The target is a lipocalin-like domain-containing protein from Sordariales.

Target sequence: MVKSTDLIASLAGTYSLLNNTVTNLTTSAPLPSTWGTSPSGLLTYTRYGHMSAVMSATHPPWRPTDIRWPPKDSDPPTSWELVGRHSMSYAGPFALNASVANTEREGQLLHGPIVAASVPVMIGETQARNYAVVEEGDEVLLNVWLVSQGLRSEVWWKRIVKG

Starting binder sequence: SVALARDDLSILLQKFPPENQEKMLDLLKDEGAAMRARAKNKAMAALSIGGGKKSQEEIFQSVLASVRKEIQ

Backbone model:
């Protein structure tokens, strides 16, 4: 029997975002992603049960350069709207869902209770996410996916640092 | 009605020429849904890593070999 601490350790690492796909399961049609076709981001799982995720579009019309941190009252509101629409982040604890059979290759993660998020209603939530680990050559990829309301959403990640 | 039996593998295979689609589907003709889901994930992984660096044929042959090995 593989213990959850061993599985958490096997998932621990830093992953770079490859892509996000959404498929309508009834029609088999792909749907567009609000992050576009070449998103960037990092996902970190620690061996101690915490995660963070940052995702953003890279499409230049969605990534305004006329605003900076910290925000100013003079900033164009439409620039901040684009930032909000085309980026997303959250962080909190994570664990394996003990109600399903989890292995080093597939299972279900629980992200949460979310401590911080760019979208405020996420704070305090625990979100289930299926995972699949796929080896391709010398690379390890992670598909974090879910099905909701007839849509399959997949976020594909490449491990860049183990541990 | 809509072809509800179509799966993610069939959709993904449309990225490849018809003769390659037939090779993959023939290889998997006696396999169940779990193996087809794994084949889809293998193909998606290969496209994600190799797109822009490898030819479409190189990507397909790598996936076909990986699926064949896992069936055995």
């Amino acid at each position: 029997m593989v213990k959850s601490t061993d599985l958490i350790a096997s998932l621990a690492g830093t992953y770079s975002l490859l892509n996000n796909t959404v498929t309508n399961l009834t029609t088999s049609a792909p749907l567009p992603s609000t992050w576009g076709t070449s998103p960037s981001g990092l996902l970190t799982y620690t061996r101690y049960g915490h995660m963070s995720a940052v995702m953003s579009a890279t499409h230049p019309p969605w990534r305004p350069t006329d605003i900076r941190w910290p925000p100013k009252d003079s900033d164009p509101p439409t620039s901040w709207e684009l930032v909000g629409r085309h980026s997303m982040s959250y962080a909190g604890p994570f664990a394996l869902n003990a109600s399903v059979a989890n292995t080093e290759r597939e299972g279900q993660l629980l992200h949460g209770p979310i401590v911080a998020a760019s979208v405020p209603v996420m704070i305090g939530e625990t979100q289930a996410r299926n995972y699949a680990v796929v080896e391709e050559g010398d690379e390890v990829l992670l598909n974090v996916w879910l099905v909701s309301q007839g849509l399959r959403s997949e976020v594909w990640w490449k491990r860049i640092v183990k541990g | 009605s809509v072809a509800l039996a179509r799966d993610d593998l069939s959709i993904l295979l449309q990225k490849f020429p018809p003769e390659n689609q037939e090779k993959m589907l023939d290889l998997l003709k006696d396999e169940g849904a779990a193996m087809r889901a794994r084949a889809k994930n293998k193909a998606m992984a290969a496209l994600s890593i190799g797109g822009g660096k490898k030819s479409q044929e190189e990507i397909f042959q790598s996936v076909l070999a990986s699926v064949r090995k896992e069936i055995q």

All structures and binding outcomes described here were computed, and none was measured in an assay.

V2L/D8Y/I11L was predicted to bind far worse than the starting design, which remained the reference. The binder's Asp8 had formed a salt bridge with target Arg152, close to the like-charged Glu154. Binder Ile11 had rested on target Ser28, while Val2 had no stable partner. The mutant could not be placed reliably on the target, so the loss could not be traced to any one change.

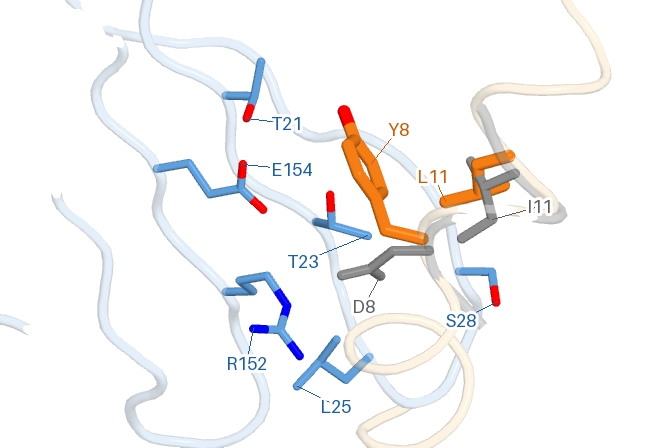
D8Y and I11L are laid onto the earlier pose near target Ser28, Arg152 and Glu154, with old side chains gray, new ones orange and target residues blue. Here and below, any dashes link polar atoms that lie close in one sampled model; the discussion ignores those that don't recur across predictions.

S48I ranked far better and became the reference. The binder's serine had hydrogen-bonded to target Asn19, whereas isoleucine packed against target Leu141 and Trp156. Covering these nonpolar strand residues with a branched hydrocarbon side chain was probably worth much more than the hydrogen bond given up.

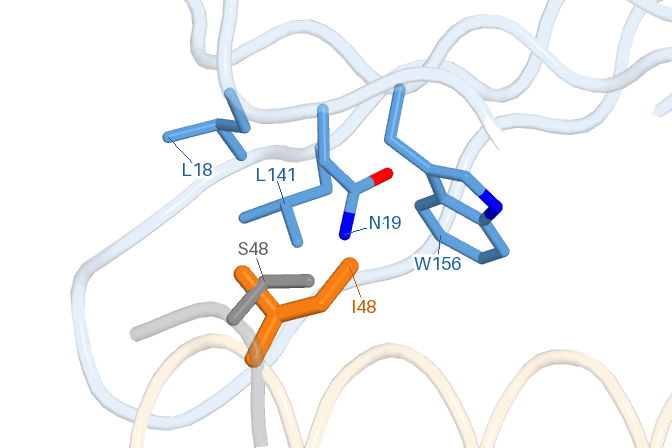
S48I is shown with target Leu18, Asn19, Leu141 and Trp156.

R6M/R38Y/A45L/I48V was strongly disfavored by the calculation. In the reference, binder Arg6 hydrogen-bonded to target Ser28 and binder Arg38 paired with target Glu106. The binder's Ala45 sat against target Val134, and its Ile48 covered Leu141 and Trp156. Crowding at position 45 and poorer filling at 48 were plausible causes, but no dependable bound model emerged to check them.

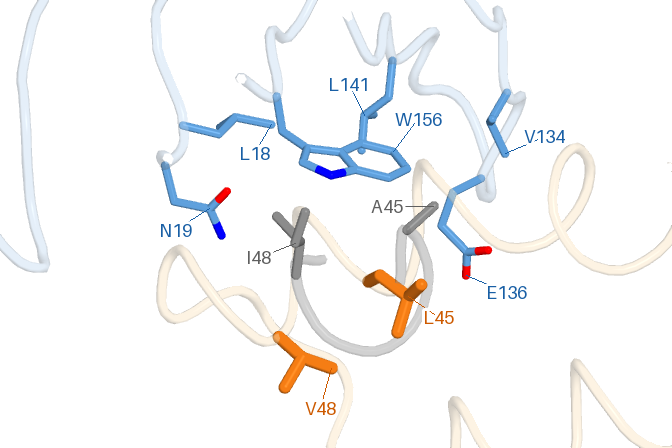
I48V and A45L are laid onto the earlier pose beside target Val134, Leu141 and Trp156.

D8E/A45K/I48M/I49L was expected to be a much weaker binder. It altered the side chain paired with target Arg152 and those packed along target Val134, Glu136, Glu139, Leu141 and Trp156. Its binding mode was uncertain, though a long, charged lysine may have fitted poorly where the binder's small Ala45 had met Val134.

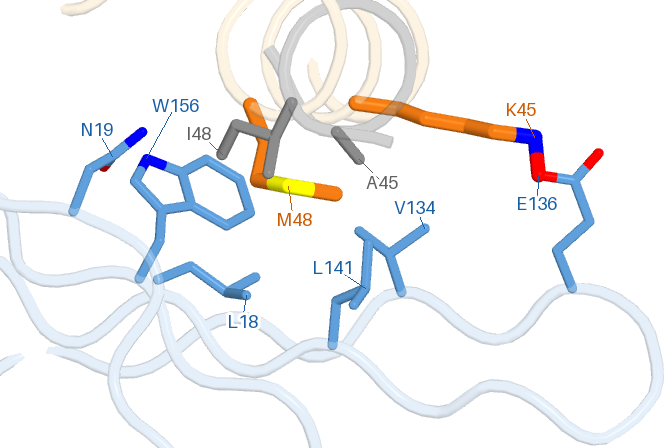
I48M and A45K appear with target Val134, Glu136, Leu141 and Trp156.

D8E/K40Y/G50H was computed to be favorable and was carried forward as the reference. Binder Glu8 kept the packing and salt bridge with target Arg152. Binder Lys40 had paired with target Glu154 but lay near the positive Arg152, whereas tyrosine packed on both and hydrogen-bonded to Glu154. Binder His50 added packing and a hydrogen bond to target Glu136, where glycine had made no lasting contact. Relief of charge repulsion and broader contact could both have contributed.

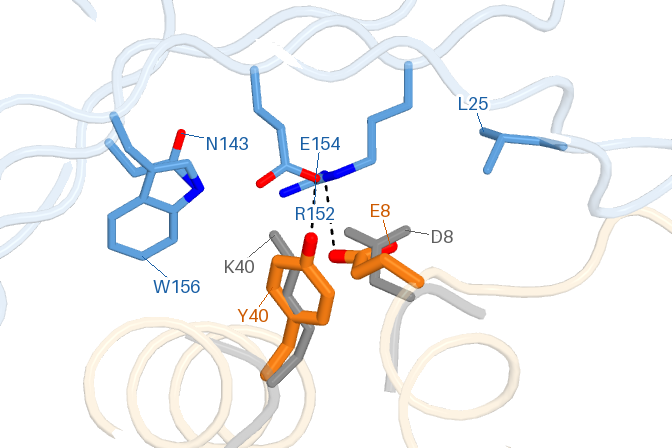
K40Y and D8E are shown with target Leu25, Arg152 and Glu154.

R6V ranked about level with the reference and was not kept. Binder Arg6 by now only grazed target Leu25, and valine made no persistent contact, so there was apparently little to lose.

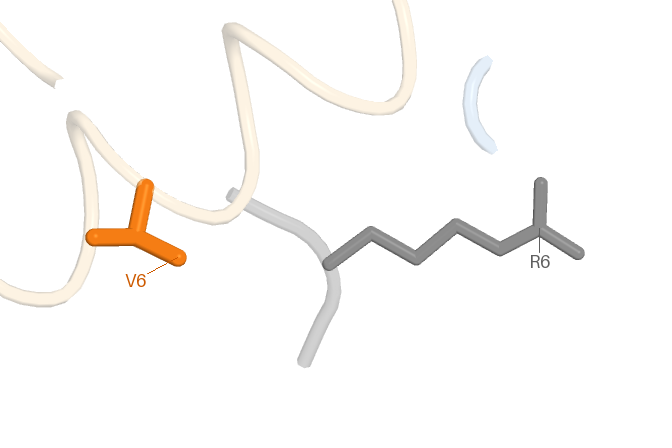
R6V is shown with the old binder laid onto the new pose and no target residue near enough to draw.

R38H left predicted binding essentially unchanged, and the reference stood. The binder gave up its salt bridge to target Glu106, and histidine leaned on target Arg105 instead. Elsewhere, binder Lys42 engaged target Glu136 and the Glu135 backbone, binder Ala45 reached target Trp156, and binder Ile48 left target Leu141. These gains and losses may have cancelled.

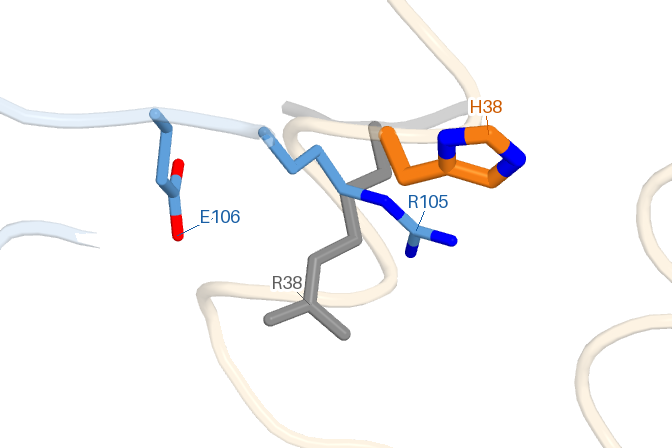
R38H appears beside target Arg105 and Glu106.

I48V was predicted to bind worse. Valine touched target Leu18 in place of Leu141 and Trp156. Binder Ala45 picked up contact with Trp156, but binder Ile49 lost target Glu139. As a single change, this suggested that a side chain just one carbon smaller covered the nonpolar patch less well.

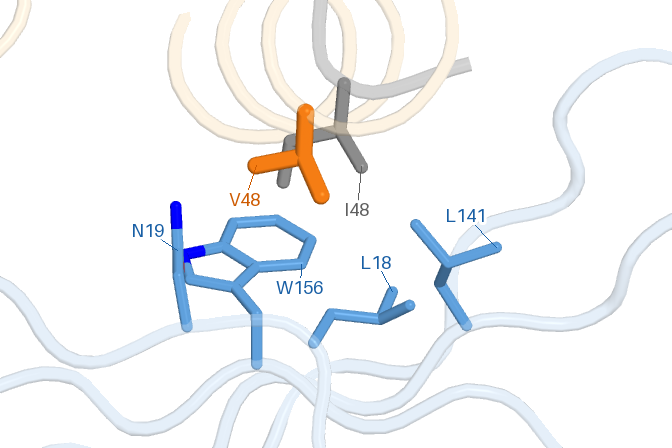
I48V is shown among target Leu18, Asn19, Leu141 and Trp156.

D7K/R36Y/K42R/H50N was favored by the calculation and became the reference. Binder Lys7 hydrogen-bonded to the backbone of target Leu25, where aspartate had made no regular contact. The binder's Asn50 retained the hydrogen bond to target Glu136 without histidine's packing, and position 36 still had no partner. Binder Lys42 had been near the like-charged target Arg105, whereas arginine brushed target Val134 and Glu136. Binder Ile11 also gained packing on target Thr23 and Leu25, and binder Tyr40 gained a hydrogen bond to target Arg152. A closer fit around the Leu25 loop may have helped, although no change was isolated.

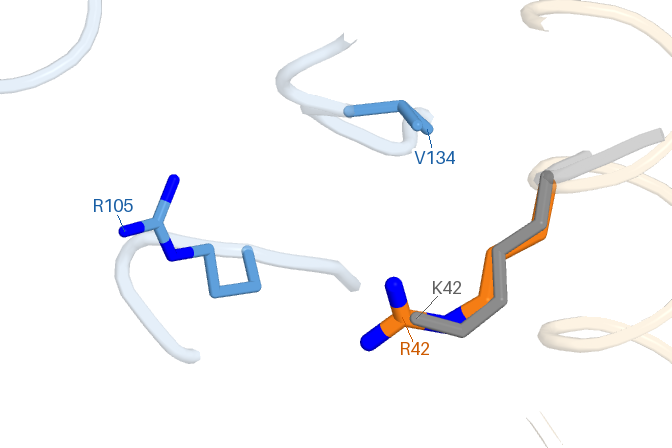
K42R is shown with target Arg105 and Val134.

E8D/Y40F/A45G/I49H ranked far worse. It shortened the binder's acid facing target Arg152, removed the hydroxyl available to target Arg152 and Glu154, and deleted the methyl resting on target Val134 and Trp156. It also put a polar ring where isoleucine had met target Leu141. Glycine could have loosened the helix as well, but without a trustworthy model of the complex these explanations remained tentative.

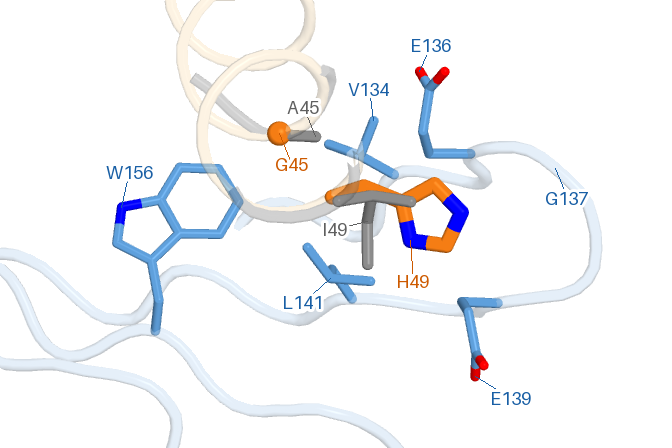
I49H and A45G are laid onto the earlier pose near target Val134, Glu136, Glu139, Leu141 and Trp156.

N41Y/I49L/A65E was computed to be highly unfavorable. Binder Asn41 had hydrogen-bonded to target Asn143 and packed on Ala132 and Trp156. Tyrosine kept Ala132 but otherwise turned to target Val134 and Trp145, hydrogen-bonding to the latter, and binder Ala45 lost Trp156 too. Binder Leu49 kept isoleucine's partners, and position 65 remained outside the interface. The bulky ring may have disturbed the fit around Asn143 and Trp156, though the other changes could not be cleared.

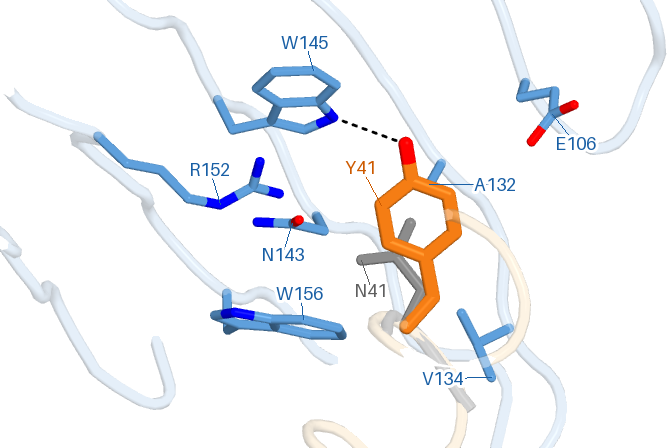
N41Y appears with target Ala132, Val134, Asn143, Trp145 and Trp156.

K7R made no appreciable difference to the ranking and was not adopted. Arginine kept the hydrogen bond to the backbone of target Leu25 and added one to that of Thr26, while binder Leu4 settled on target Val147. Either long, basic side chain seemed adequate for this loop.

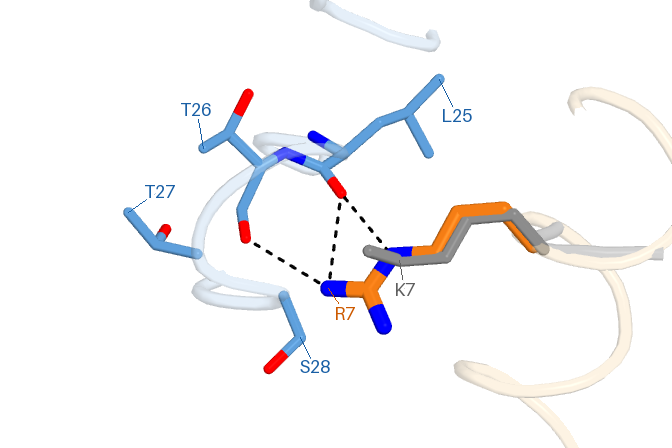
K7R is shown beside target Leu25, Thr26, Thr27 and Ser28.

L4E/E8D/N41Y/I48S was predicted to bind far worse. Binder Leu4 had only skimmed target Leu25 and Val147, and binder Glu8 had paired with target Arg152. The binder's Asn41 and Ile48 had both touched target Trp156. No reliable arrangement was found for the mutant, but reversing the favorable S48I change probably contributed.

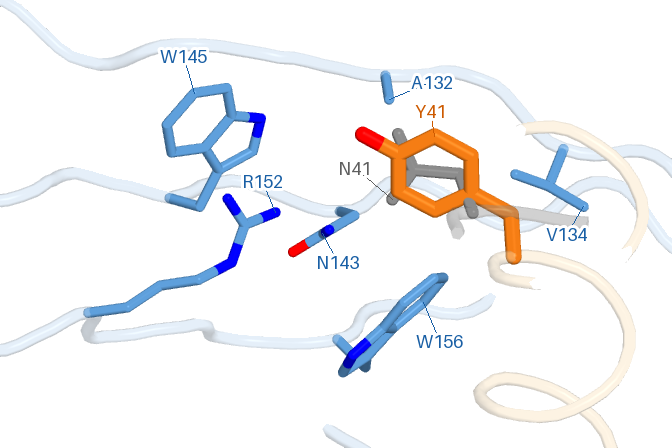
N41Y is shown near target Ala132, Asn143, Trp145 and Trp156.

Y40F/A46Q/I49L was expected to be a weaker binder than the reference. Binder Phe40 still packed on target Arg152 and Glu154 but could hydrogen-bond to neither. Binder Gln46 gained packing and a hydrogen bond on target Glu136 as binder Asn50 lost its own bond there, and Leu49 kept the same partners. The missing tyrosine hydroxyl was a plausible cost, though it was not tested alone.

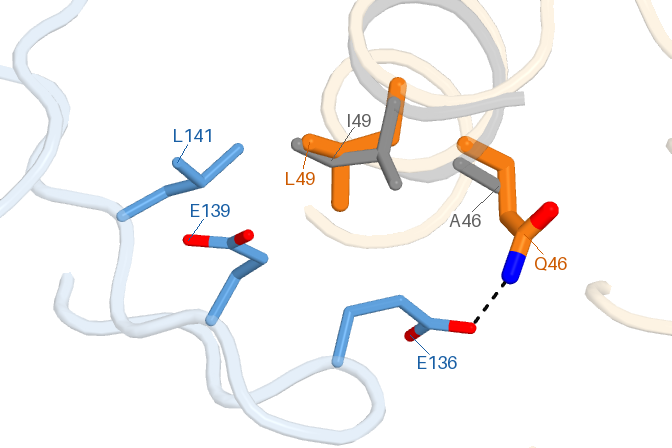
I49L and A46Q appear with target Glu136, Glu139 and Leu141.

D26E/L27A/N41H was computed to be roughly neutral, leaving the reference in place. Binder positions 26 and 27 had no steady partner before or after. Binder His41 preserved asparagine's contacts with target Ala132, Asn143 and Trp156, and added packing and a hydrogen bond to Trp145. Keeping Asn143 and Trp156 may explain why this mutant fared better than those with tyrosine here.

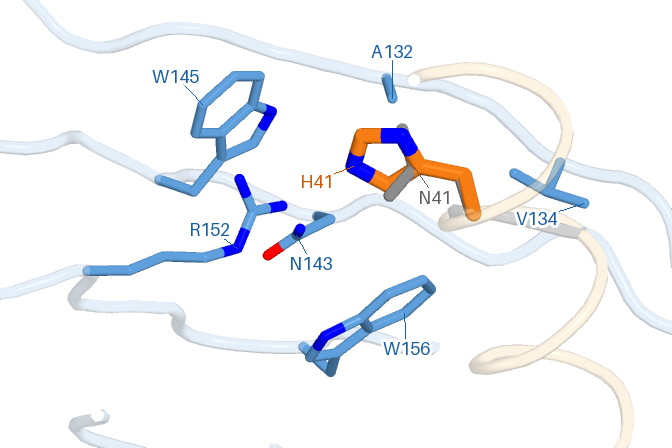
N41H is shown with target Ala132, Asn143, Trp145 and Trp156.

R38M/N41M/A46G/I48R was heavily disfavored by the calculation. It removed the binder groups that bonded to target Glu106 and Asn143, put glycine in a helix, and placed a charge where binder Ile48 had met target Trp156. Any of these might have hurt, and the modelled complex was too uncertain to separate them.

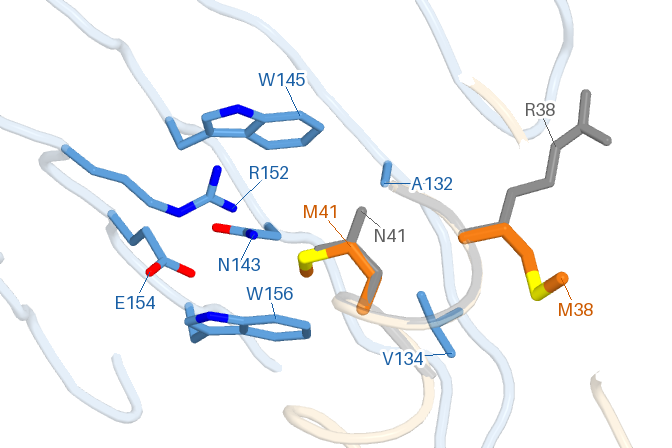
N41M and R38M are laid onto the earlier pose near target Ala132, Asn143, Trp145 and Trp156.

E8M ranked about the same as the reference and was not retained. Methionine lost the salt bridge to target Arg152 but still packed on it, and exchanged target Leu25 for Thr23. Binder Ile11 lost both Thr23 and Leu25, and binder Tyr40 lost its bond to Arg152. In return, the binder's Leu4, Arg42 and Glu70 reached the target's Leu25, Glu135 backbone and Arg105, respectively. The salt bridge thus seemed dispensable, at least when other contacts could adjust.

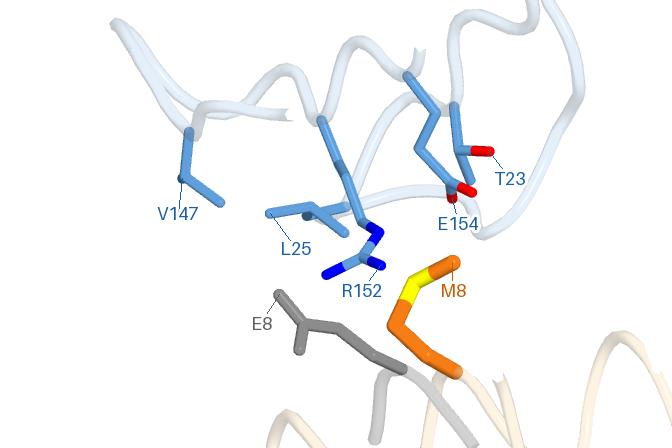
E8M appears with target Thr23, Leu25 and Arg152.

The best design overall was the reference established by D7K/R36Y/K42R/H50N. It differed from the start by D7K/D8E/R36Y/K40Y/K42R/S48I/G50N and was predicted to bind far better, with a confidently modelled interface.

Final binder sequence: SVALARKELSILLQKFPPENQEKMLDLLKDEGAAMYARAYNRAMAALIINGGKKSQEEIFQSVLASVRKEIQ

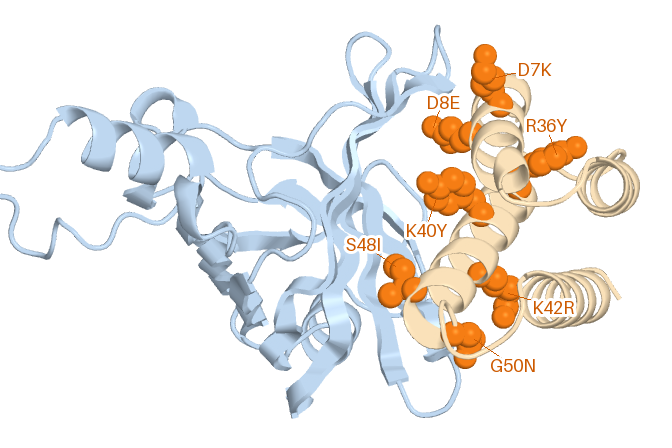
The whole final complex is shown with the target pale blue, the binder pale orange and the side chains that differ from the start as orange spheres.

Taken together, the predictions favored a binder whose third helix laid nonpolar side chains across the target's strands at Val134, Leu141 and Trp156. The clearest preference was for isoleucine at binder position 48, which outranked both serine and valine, with Met44, Ala45 and Ile49 completing that face. Around it, the favored design offered hydrogen-bonding groups: Tyr40 for target Arg152 and Glu154, Asn41 for target Asn143, and Asn50 for target Glu136. Histidine could also make the bonds at 41 and 50. On the binder's first helix, lysine or arginine at 7 suited the backbone of the target's Leu25 loop, and glutamate or methionine at 8 lay against Arg152. The salt bridges from binder positions 8 and 38 could each be given up at little predicted cost.

The calculations argued most directly against a smaller side chain at binder position 48. Mutants that replaced Ala45 or Ile49, or carried Tyr41 or Phe40, also consistently ranked worse, although each of those cautions rested on changes made in combination.